# Nanobody mutations against a Mammaliicoccus glutaredoxin family protein

Target, a glutaredoxin family protein from Mammaliicoccus (possibly one domain): MKNVIIYTQDQCPPCQFVKQYFDQNEIDYTEKNIKNSKFKSELIDLDSFSTPTVLIDDKVFYQVDIESFNKALGITQ

Starting nanobody, numbered sequentially: EVQLVESGGRLVRTGGSLRLSCAASGFTFSRALMGWFRQAPGKEREVVAAIKGSGGSATHASFVKGRFTISRDNAKNTVYLQMNSLKPEDTAVYYCAAAIYYSRNTKQIVDYWGQGTQVTVSS

A model of the two together, with the target as the first chain:
Amino acid sequence: MKNVIIYTQDQCPPCQFVKQYFDQNEIDYTEKNIKNSKFKSELIDLDSFSTPTVLIDDKVFYQVDIESFNKALGITQ
Amino acid sequence: EVQLVESGGRLVRTGGSLRLSCAASGFTFSRALMGWFRQAPGKEREVVAAIKGSGGSATHASFVKGRFTISRDNAKNTVYLQMNSLKPEDTAVYYCAAAIYYSRNTKQIVDYWGQGTQVTVSS
């Protein structure tokens, strides 16, 4: 089972797109909205200046790339 | 009192090289994620590279990987962007950025911006 985390912020259309992609593919994920300063600090520790930032197990994705997400999650098609 | 001052932007020919510098003051430099963003005319500002305060970890946007290298000198409170194999599409204003660990400002990821330095790449 993959451990999936998405870092988000309010008013973030790409964040909503990725969450919808996860929902449509029945992926369990943890959302960490950076309005909480603890989650913002985590994002900075991942060397990211942006949301969404996606963590799948130990791999960090700094941009939305559905093909890369599919590969990391073992999703064909 | 926080200041990020970029320098080094100029006109260069395609294929040329350029090194940008950003002098930082007013915060604990070693405890900040430092980065470079750029903004071309009519486009949104985009991240180019980031480097962790410890100096050992750096990331680069896929569109510049292999051509640009971010580095930092914590003794001089300075972050650099070495730009090689420049292309006309690299023409932009380049901005230094800092994100401070445990910042109270959670509405924005970047806590401080520089004023920008213009890089123009001619054909």

All structures and binding effects described here are predicted by computation, not measured in a laboratory.

## Candidate 1: p.Gln108Met and p.Ile109Tyr

What happens when neighboring CDR3 residues become methionine and tyrosine?

Prediction: The pair is expected to hurt. Both original residues hydrogen-bond through their backbones to target Lys40, and Ile109 rests against target Ile34, Leu43, Phe49 and Ser50. The variant cannot be placed reliably. Tyrosine may crowd this patch, though either mutation could be responsible.

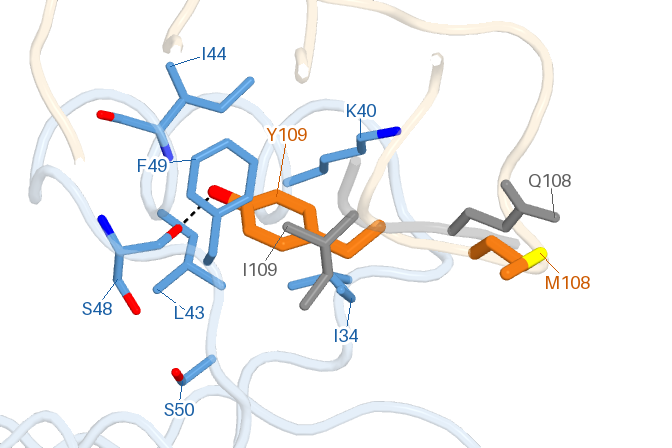
Mutations p.Gln108Met and p.Ile109Tyr near target Lys40, Leu43 and Phe49, with old side chains gray, new ones orange and target residues blue. In every panel, a dashed line is a polar contact in that particular model; the text counts only contacts that most of the models share.

## Candidate 2: p.Gly35Met

How does adding a side chain in CDR1 affect the design?

Prediction: The calculation disfavors it. Binder Gly35 only grazes target Phe49, and methionine leaves the binding geometry uncertain, perhaps for lack of room.

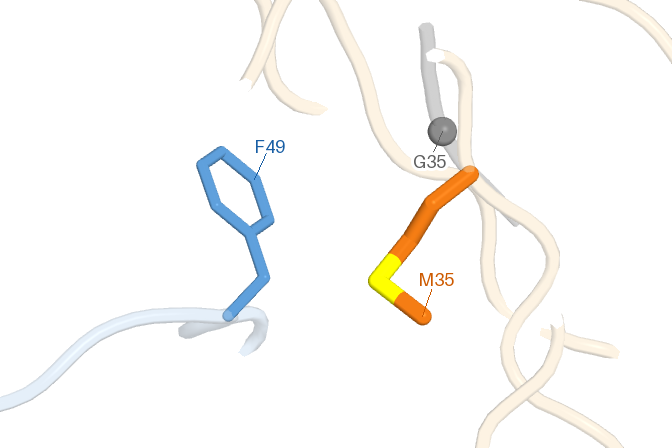
Mutation p.Gly35Met beside target Phe49.

## Candidate 3: p.Leu33Phe and p.Ser57Gly

What if CDR1 gains a ring while CDR2 loses a hydroxyl?

Prediction: This candidate is predicted to bind more weakly. Binder Leu33 contacts target Ile44, Asp47 and Phe49, while binder Ser57 hydrogen-bonds to that aspartate. No dependable structure emerges to distinguish crowding from a lost bond.

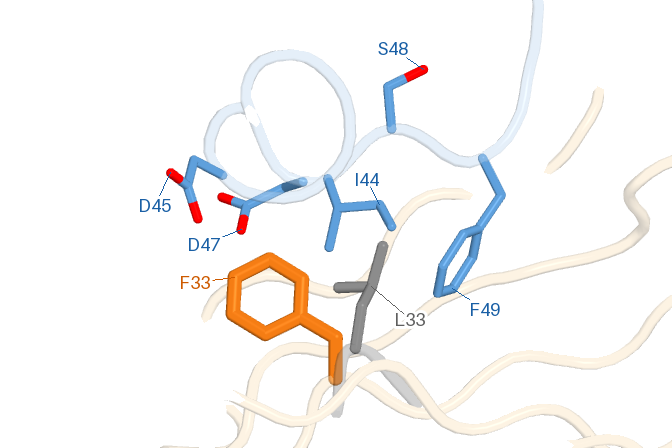
Mutation p.Leu33Phe near target Ile44, Asp47 and Phe49.

## Candidate 4: p.Tyr102Leu

How does leucine compare with this CDR3 tyrosine?

Prediction: Little change is expected, so tyrosine stays. Leucine gives up packing against target Ser41 but keeps the backbone hydrogen bond to it, suggesting that the ring contributes little here.

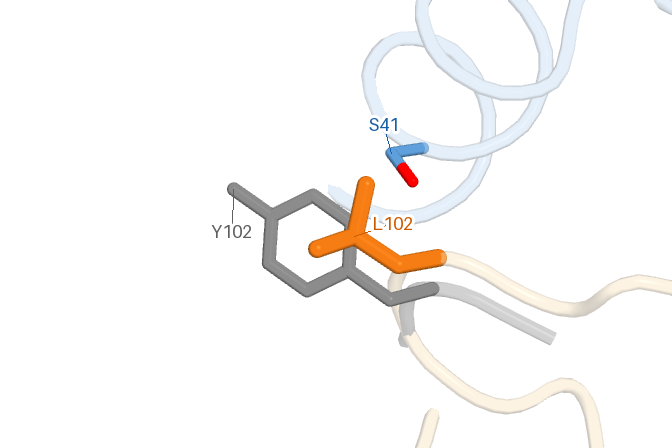
Mutation p.Tyr102Leu beside target Ser41.

## Candidate 5: p.Thr106Ile

What comes of making this CDR3 position nonpolar?

Prediction: The calculation is essentially indifferent, and the starting design remains the running best. Isoleucine still touches target Lys35 but loses threonine's hydrogen bond to its backbone and the contact with target Ser37. New packing between binder Tyr101 and target Ile44 may compensate.

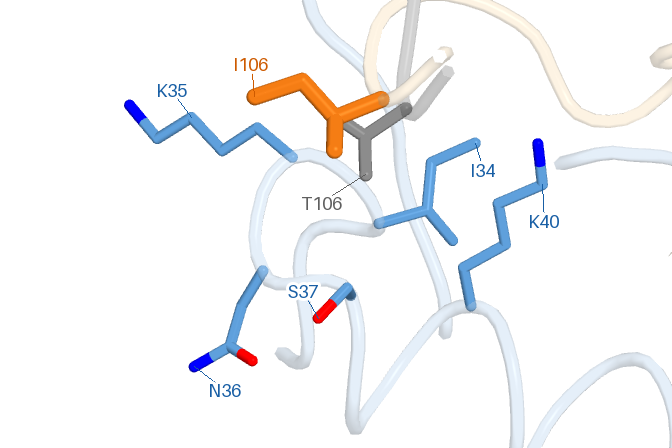
Mutation p.Thr106Ile near target Lys35 and Ser37.

## Candidate 6: p.Thr59Arg

What does a long, positive side chain do in CDR2?

Prediction: It is expected to help, and this becomes the running best. Arginine keeps threonine's packing against target Tyr62 and adds a hydrogen bond to the target Asp47 backbone. Its reach and charge plausibly suit this acidic neighborhood. Elsewhere, binder Tyr101 meets target Ile44, and the binder Lys107 backbone bonds to target Gln9.

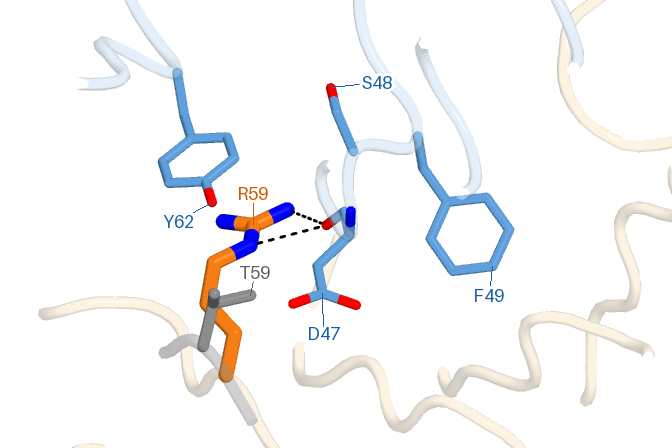
Mutation p.Thr59Arg near target Asp47 and Tyr62.

## Candidate 7: p.Leu33Ile and p.Arg59His

How do a leucine isomer and a histidine fare together?

Prediction: They are strongly disfavored by the calculation. In the running best, Leu33 touches target Ile44, Asp47 and Phe49, and Arg59 reaches target Asp47 and Tyr62. The variant's contacts are uncertain, so altered branching, shorter reach or both could matter.

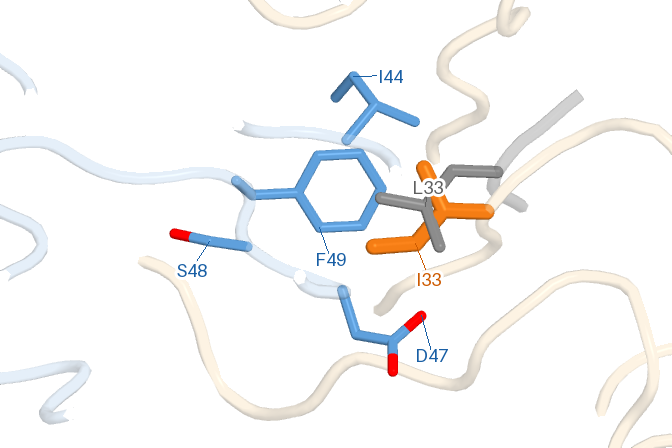
Mutation p.Leu33Ile near target Ile44, Asp47 and Phe49.

## Candidate 8: p.Arg59Thr and p.Gln108Asn

What if threonine returns alongside a shorter CDR3 amide?

Prediction: Binding is predicted to stay about the same, and neither mutation is kept. Here Thr59, like arginine, contacts target Tyr62 and bonds to the target Asp47 backbone. Asn108 keeps its backbone bond to target Lys40 and adds a hydrogen bond to target Gln9. These bonds may offset the loss of arginine.

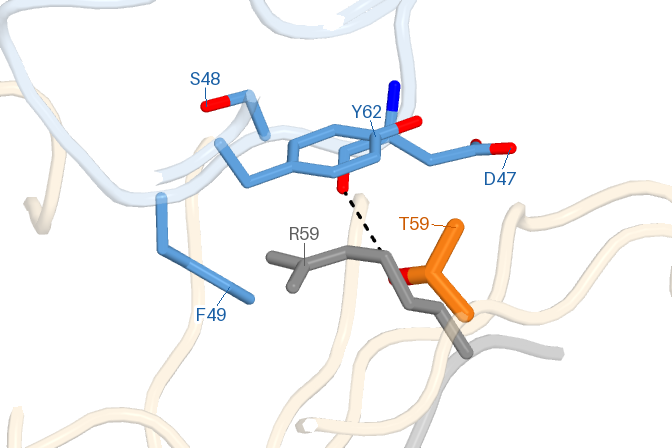
Mutation p.Arg59Thr near target Asp47 and Tyr62.

## Candidate 9: p.Lys52Arg

Does the kind of positive group matter at this CDR2 position?

Prediction: The arginine variant is predicted to bind more tightly and becomes the running best. Lysine hydrogen-bonds to the target Asp45 backbone and forms a salt bridge with target Asp47. Arginine keeps both and adds a salt bridge to Asp45, probably because its broad guanidinium group can span both carboxylates. The bond from binder Lys107 to target Gln9 disappears.

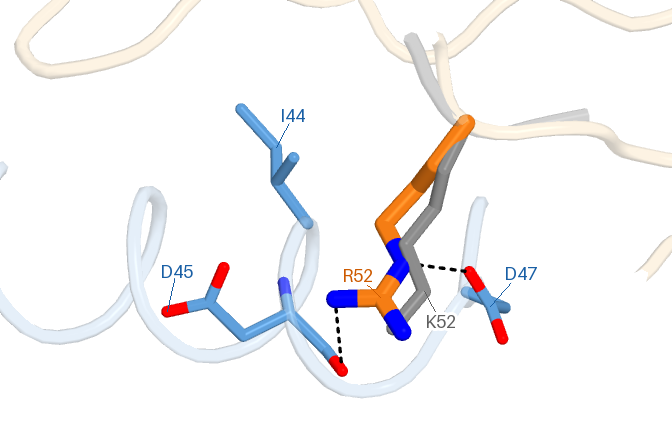
Mutation p.Lys52Arg near target Asp45 and Asp47.

## Candidate 10: p.Gly35Tyr

What does an aromatic ring do in place of this CDR1 glycine?

Prediction: It is expected to hurt greatly. Glycine's glancing contact with target Phe49 gives way to an unreliable model. As with methionine, insufficient space is a likely reason.

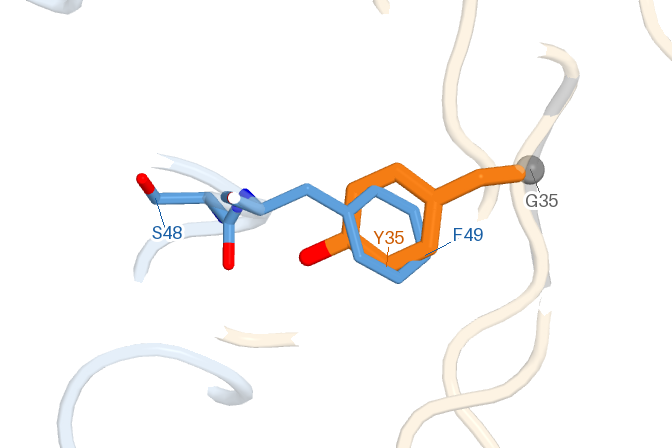
Mutation p.Gly35Tyr laid onto the earlier design's pose, near target Ser48 and Phe49.

## Candidate 11: p.Ser103Trp and p.Val110Ile

How does CDR3 respond to larger side chains at these sites?

Prediction: The pair is disfavored. Binder Ser103 brushes target Ser37 and Lys40, whereas tryptophan finds no consistent partner. Ile110 meets target Phe49 just as valine does. Some packing is gained elsewhere, so the contacts do not explain the result.

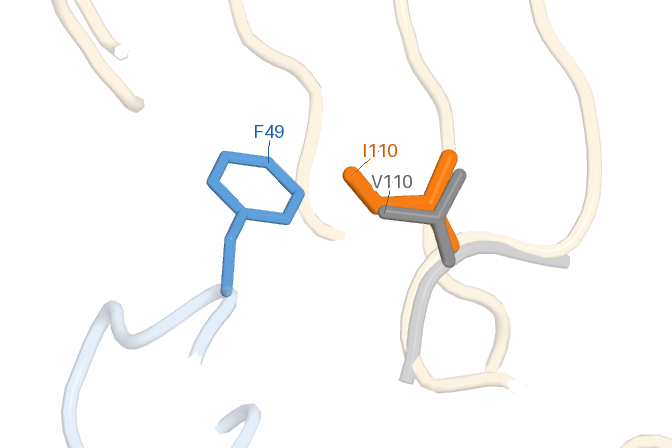
Mutation p.Val110Ile beside target Phe49.

## Candidate 12: p.Tyr101Val and p.Ile109Gln

What if one CDR3 residue shrinks and another turns polar?

Prediction: Much weaker binding is predicted. Binder Tyr101 lies against target Ser41, Ile44 and Asp45 and hydrogen-bonds to the last, while valine reaches only Ser41. Binder Tyr102 also loses contacts. Gln109 keeps isoleucine's packing with target Leu43 and Phe49 and bonds to the target Ser48 backbone, but loses the bond to target Lys40. Both the missing ring and an amide among nonpolar groups could be costly.

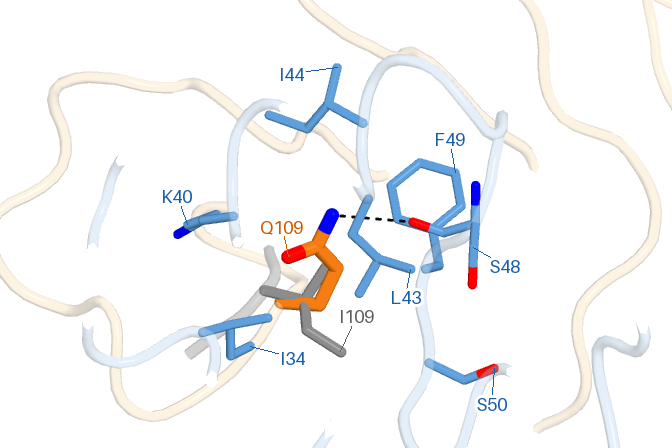
Mutation p.Ile109Gln near target Leu43, Ser48 and Phe49.

## Candidate 13: p.Thr106Ser and p.Ile109Met

What follows when two branched CDR3 residues become unbranched?

Prediction: The calculation favors the pair, making this the running best. Ser106 keeps threonine's hydrogen bond to the target Lys35 backbone and adds one to that of target Ile34. Met109 stays against target Leu43 and Phe49, trading target Ser50 and Thr51 for Ile34 and Lys40. Binder Asn105 loses its backbone bond to that lysine. The loop may fit more closely, but neither mutation can be credited alone.

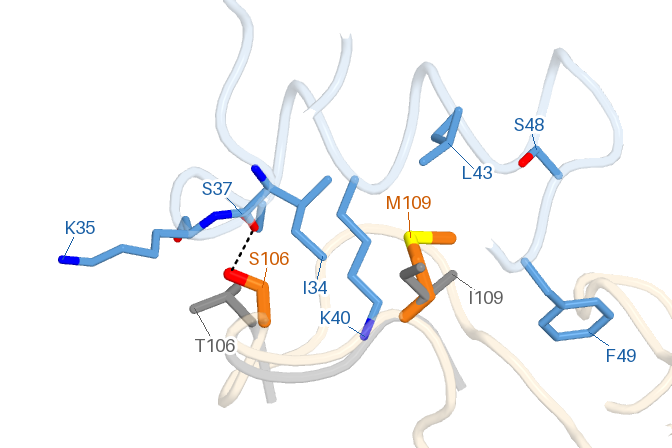
Mutations p.Thr106Ser and p.Ile109Met near target Ile34, Lys35, Lys40 and Phe49.

## Candidate 14: p.Ala97Tyr

How does tyrosine fare at the base of CDR3?

Prediction: This candidate is predicted to bind far more weakly. Binder Ala97 already touches target Phe49, and the variant has no convincing placement. Tyrosine may occupy space the target's ring needs.

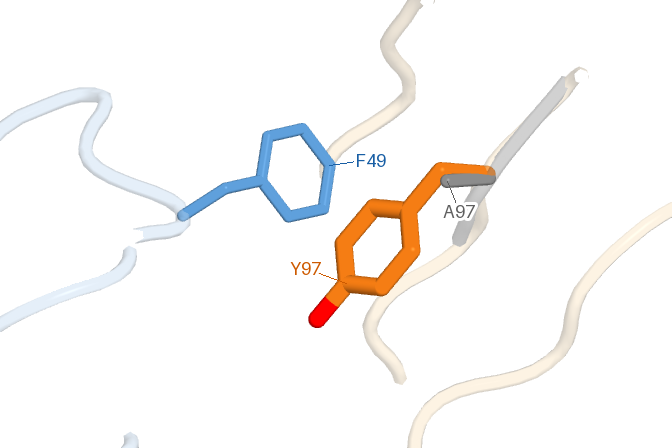
Mutation p.Ala97Tyr laid onto the earlier design's pose, beside target Phe49.

## Candidate 15: p.Gln108His and p.Met109Ile

What if isoleucine returns to CDR3 with histidine beside it?

Prediction: Together they are expected to hurt. Both positions keep their backbone bonds to target Lys40, but isoleucine lacks methionine's contact with target Ile34. This hints that methionine's reach is useful, although histidine may share responsibility.

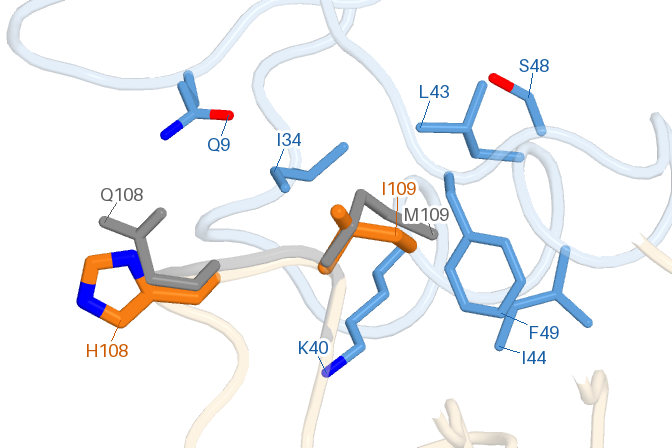
Mutations p.Gln108His and p.Met109Ile near target Gln9, Ile34 and Lys40.

## Candidate 16: p.Ala50Phe

What does a larger nonpolar surface do in CDR2?

Prediction: The calculation strongly disfavors it. Alanine touches target Phe49, and phenylalanine additionally reaches target Asp47 and Ser48. However, binder Leu33 and Arg59 lose interactions with Asp47, and binder Ala97 separates from Phe49. The ring appears to gain contacts by displacing its neighbors.

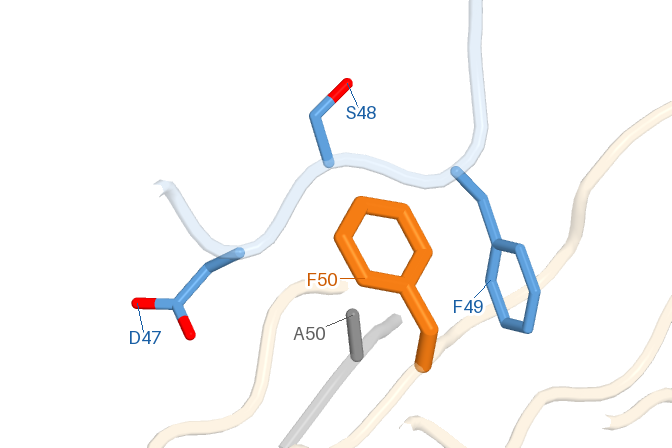
Mutation p.Ala50Phe near target Asp47, Ser48 and Phe49.

## Candidate 17: p.Met109Arg

How does a positive charge fare at this CDR3 position?

Prediction: It is expected to hurt substantially. Methionine nestles among target Ile34, Lys40, Leu43 and Phe49, while arginine yields no trustworthy arrangement. Burying its charge in a largely nonpolar patch beside a lysine is probably costly.

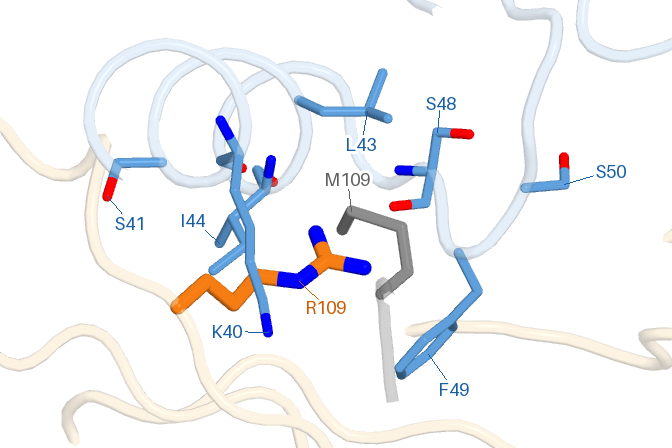
Mutation p.Met109Arg laid onto the earlier design's pose, near target Lys40, Leu43 and Phe49.

## Candidate 18: p.Arg52Phe

What happens when a ring replaces this CDR2 arginine?

Prediction: Far weaker binding is expected. The salt bridges to target Asp45 and Asp47 vanish, along with the hydrogen bond to the Asp45 backbone. Phenylalanine touches only target Ile44, apparently a poor substitute for charge pairing.

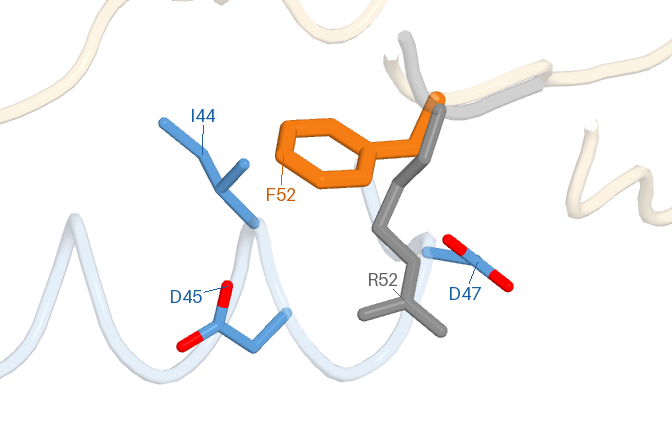
Mutation p.Arg52Phe near target Ile44, Asp45 and Asp47.

## The design with p.Lys52Arg, p.Thr59Arg, p.Thr106Ser and p.Ile109Met

Candidate 13 is the overall best. Its interface is confidently modelled, and the calculation strongly favors it over the start.

Final sequence: EVQLVESGGRLVRTGGSLRLSCAASGFTFSRALMGWFRQAPGKEREVVAAIRGSGGSARHASFVKGRFTISRDNAKNTVYLQMNSLKPEDTAVYYCAAAIYYSRNSKQMVDYWGQGTQVTVSS

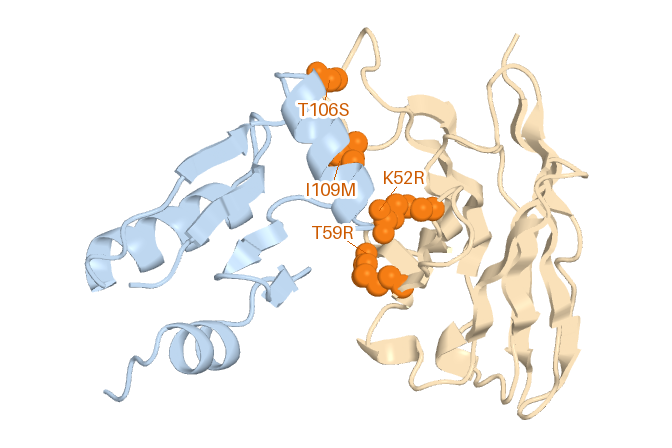
The final complex, with the target pale blue, the binder pale orange and side chains that differ from the start as orange spheres.

The predictions favor a close nonpolar fit around target Phe49, supplied by binder Leu33, Phe37, Ala50, Ala97, Ala99, Met109 and Val110. At target Asp45 and Asp47, they favor positive hydrogen-bond donors: binder Arg52 and Arg59 each help as single mutations, although Thr59 paired with Asn108 does about as well as Arg59.

In CDR3, the favored combination is a small hydroxyl at 106 and a flexible nonpolar chain at 109. Binder Tyr101 lies along the target helix and binder Asp111 pairs with target Lys40, though neither is tested alone.

The calculations argue against bulk at binder positions 35, 50 and 97, a positive charge at 109, and trading the charge at 52 for a nonpolar ring.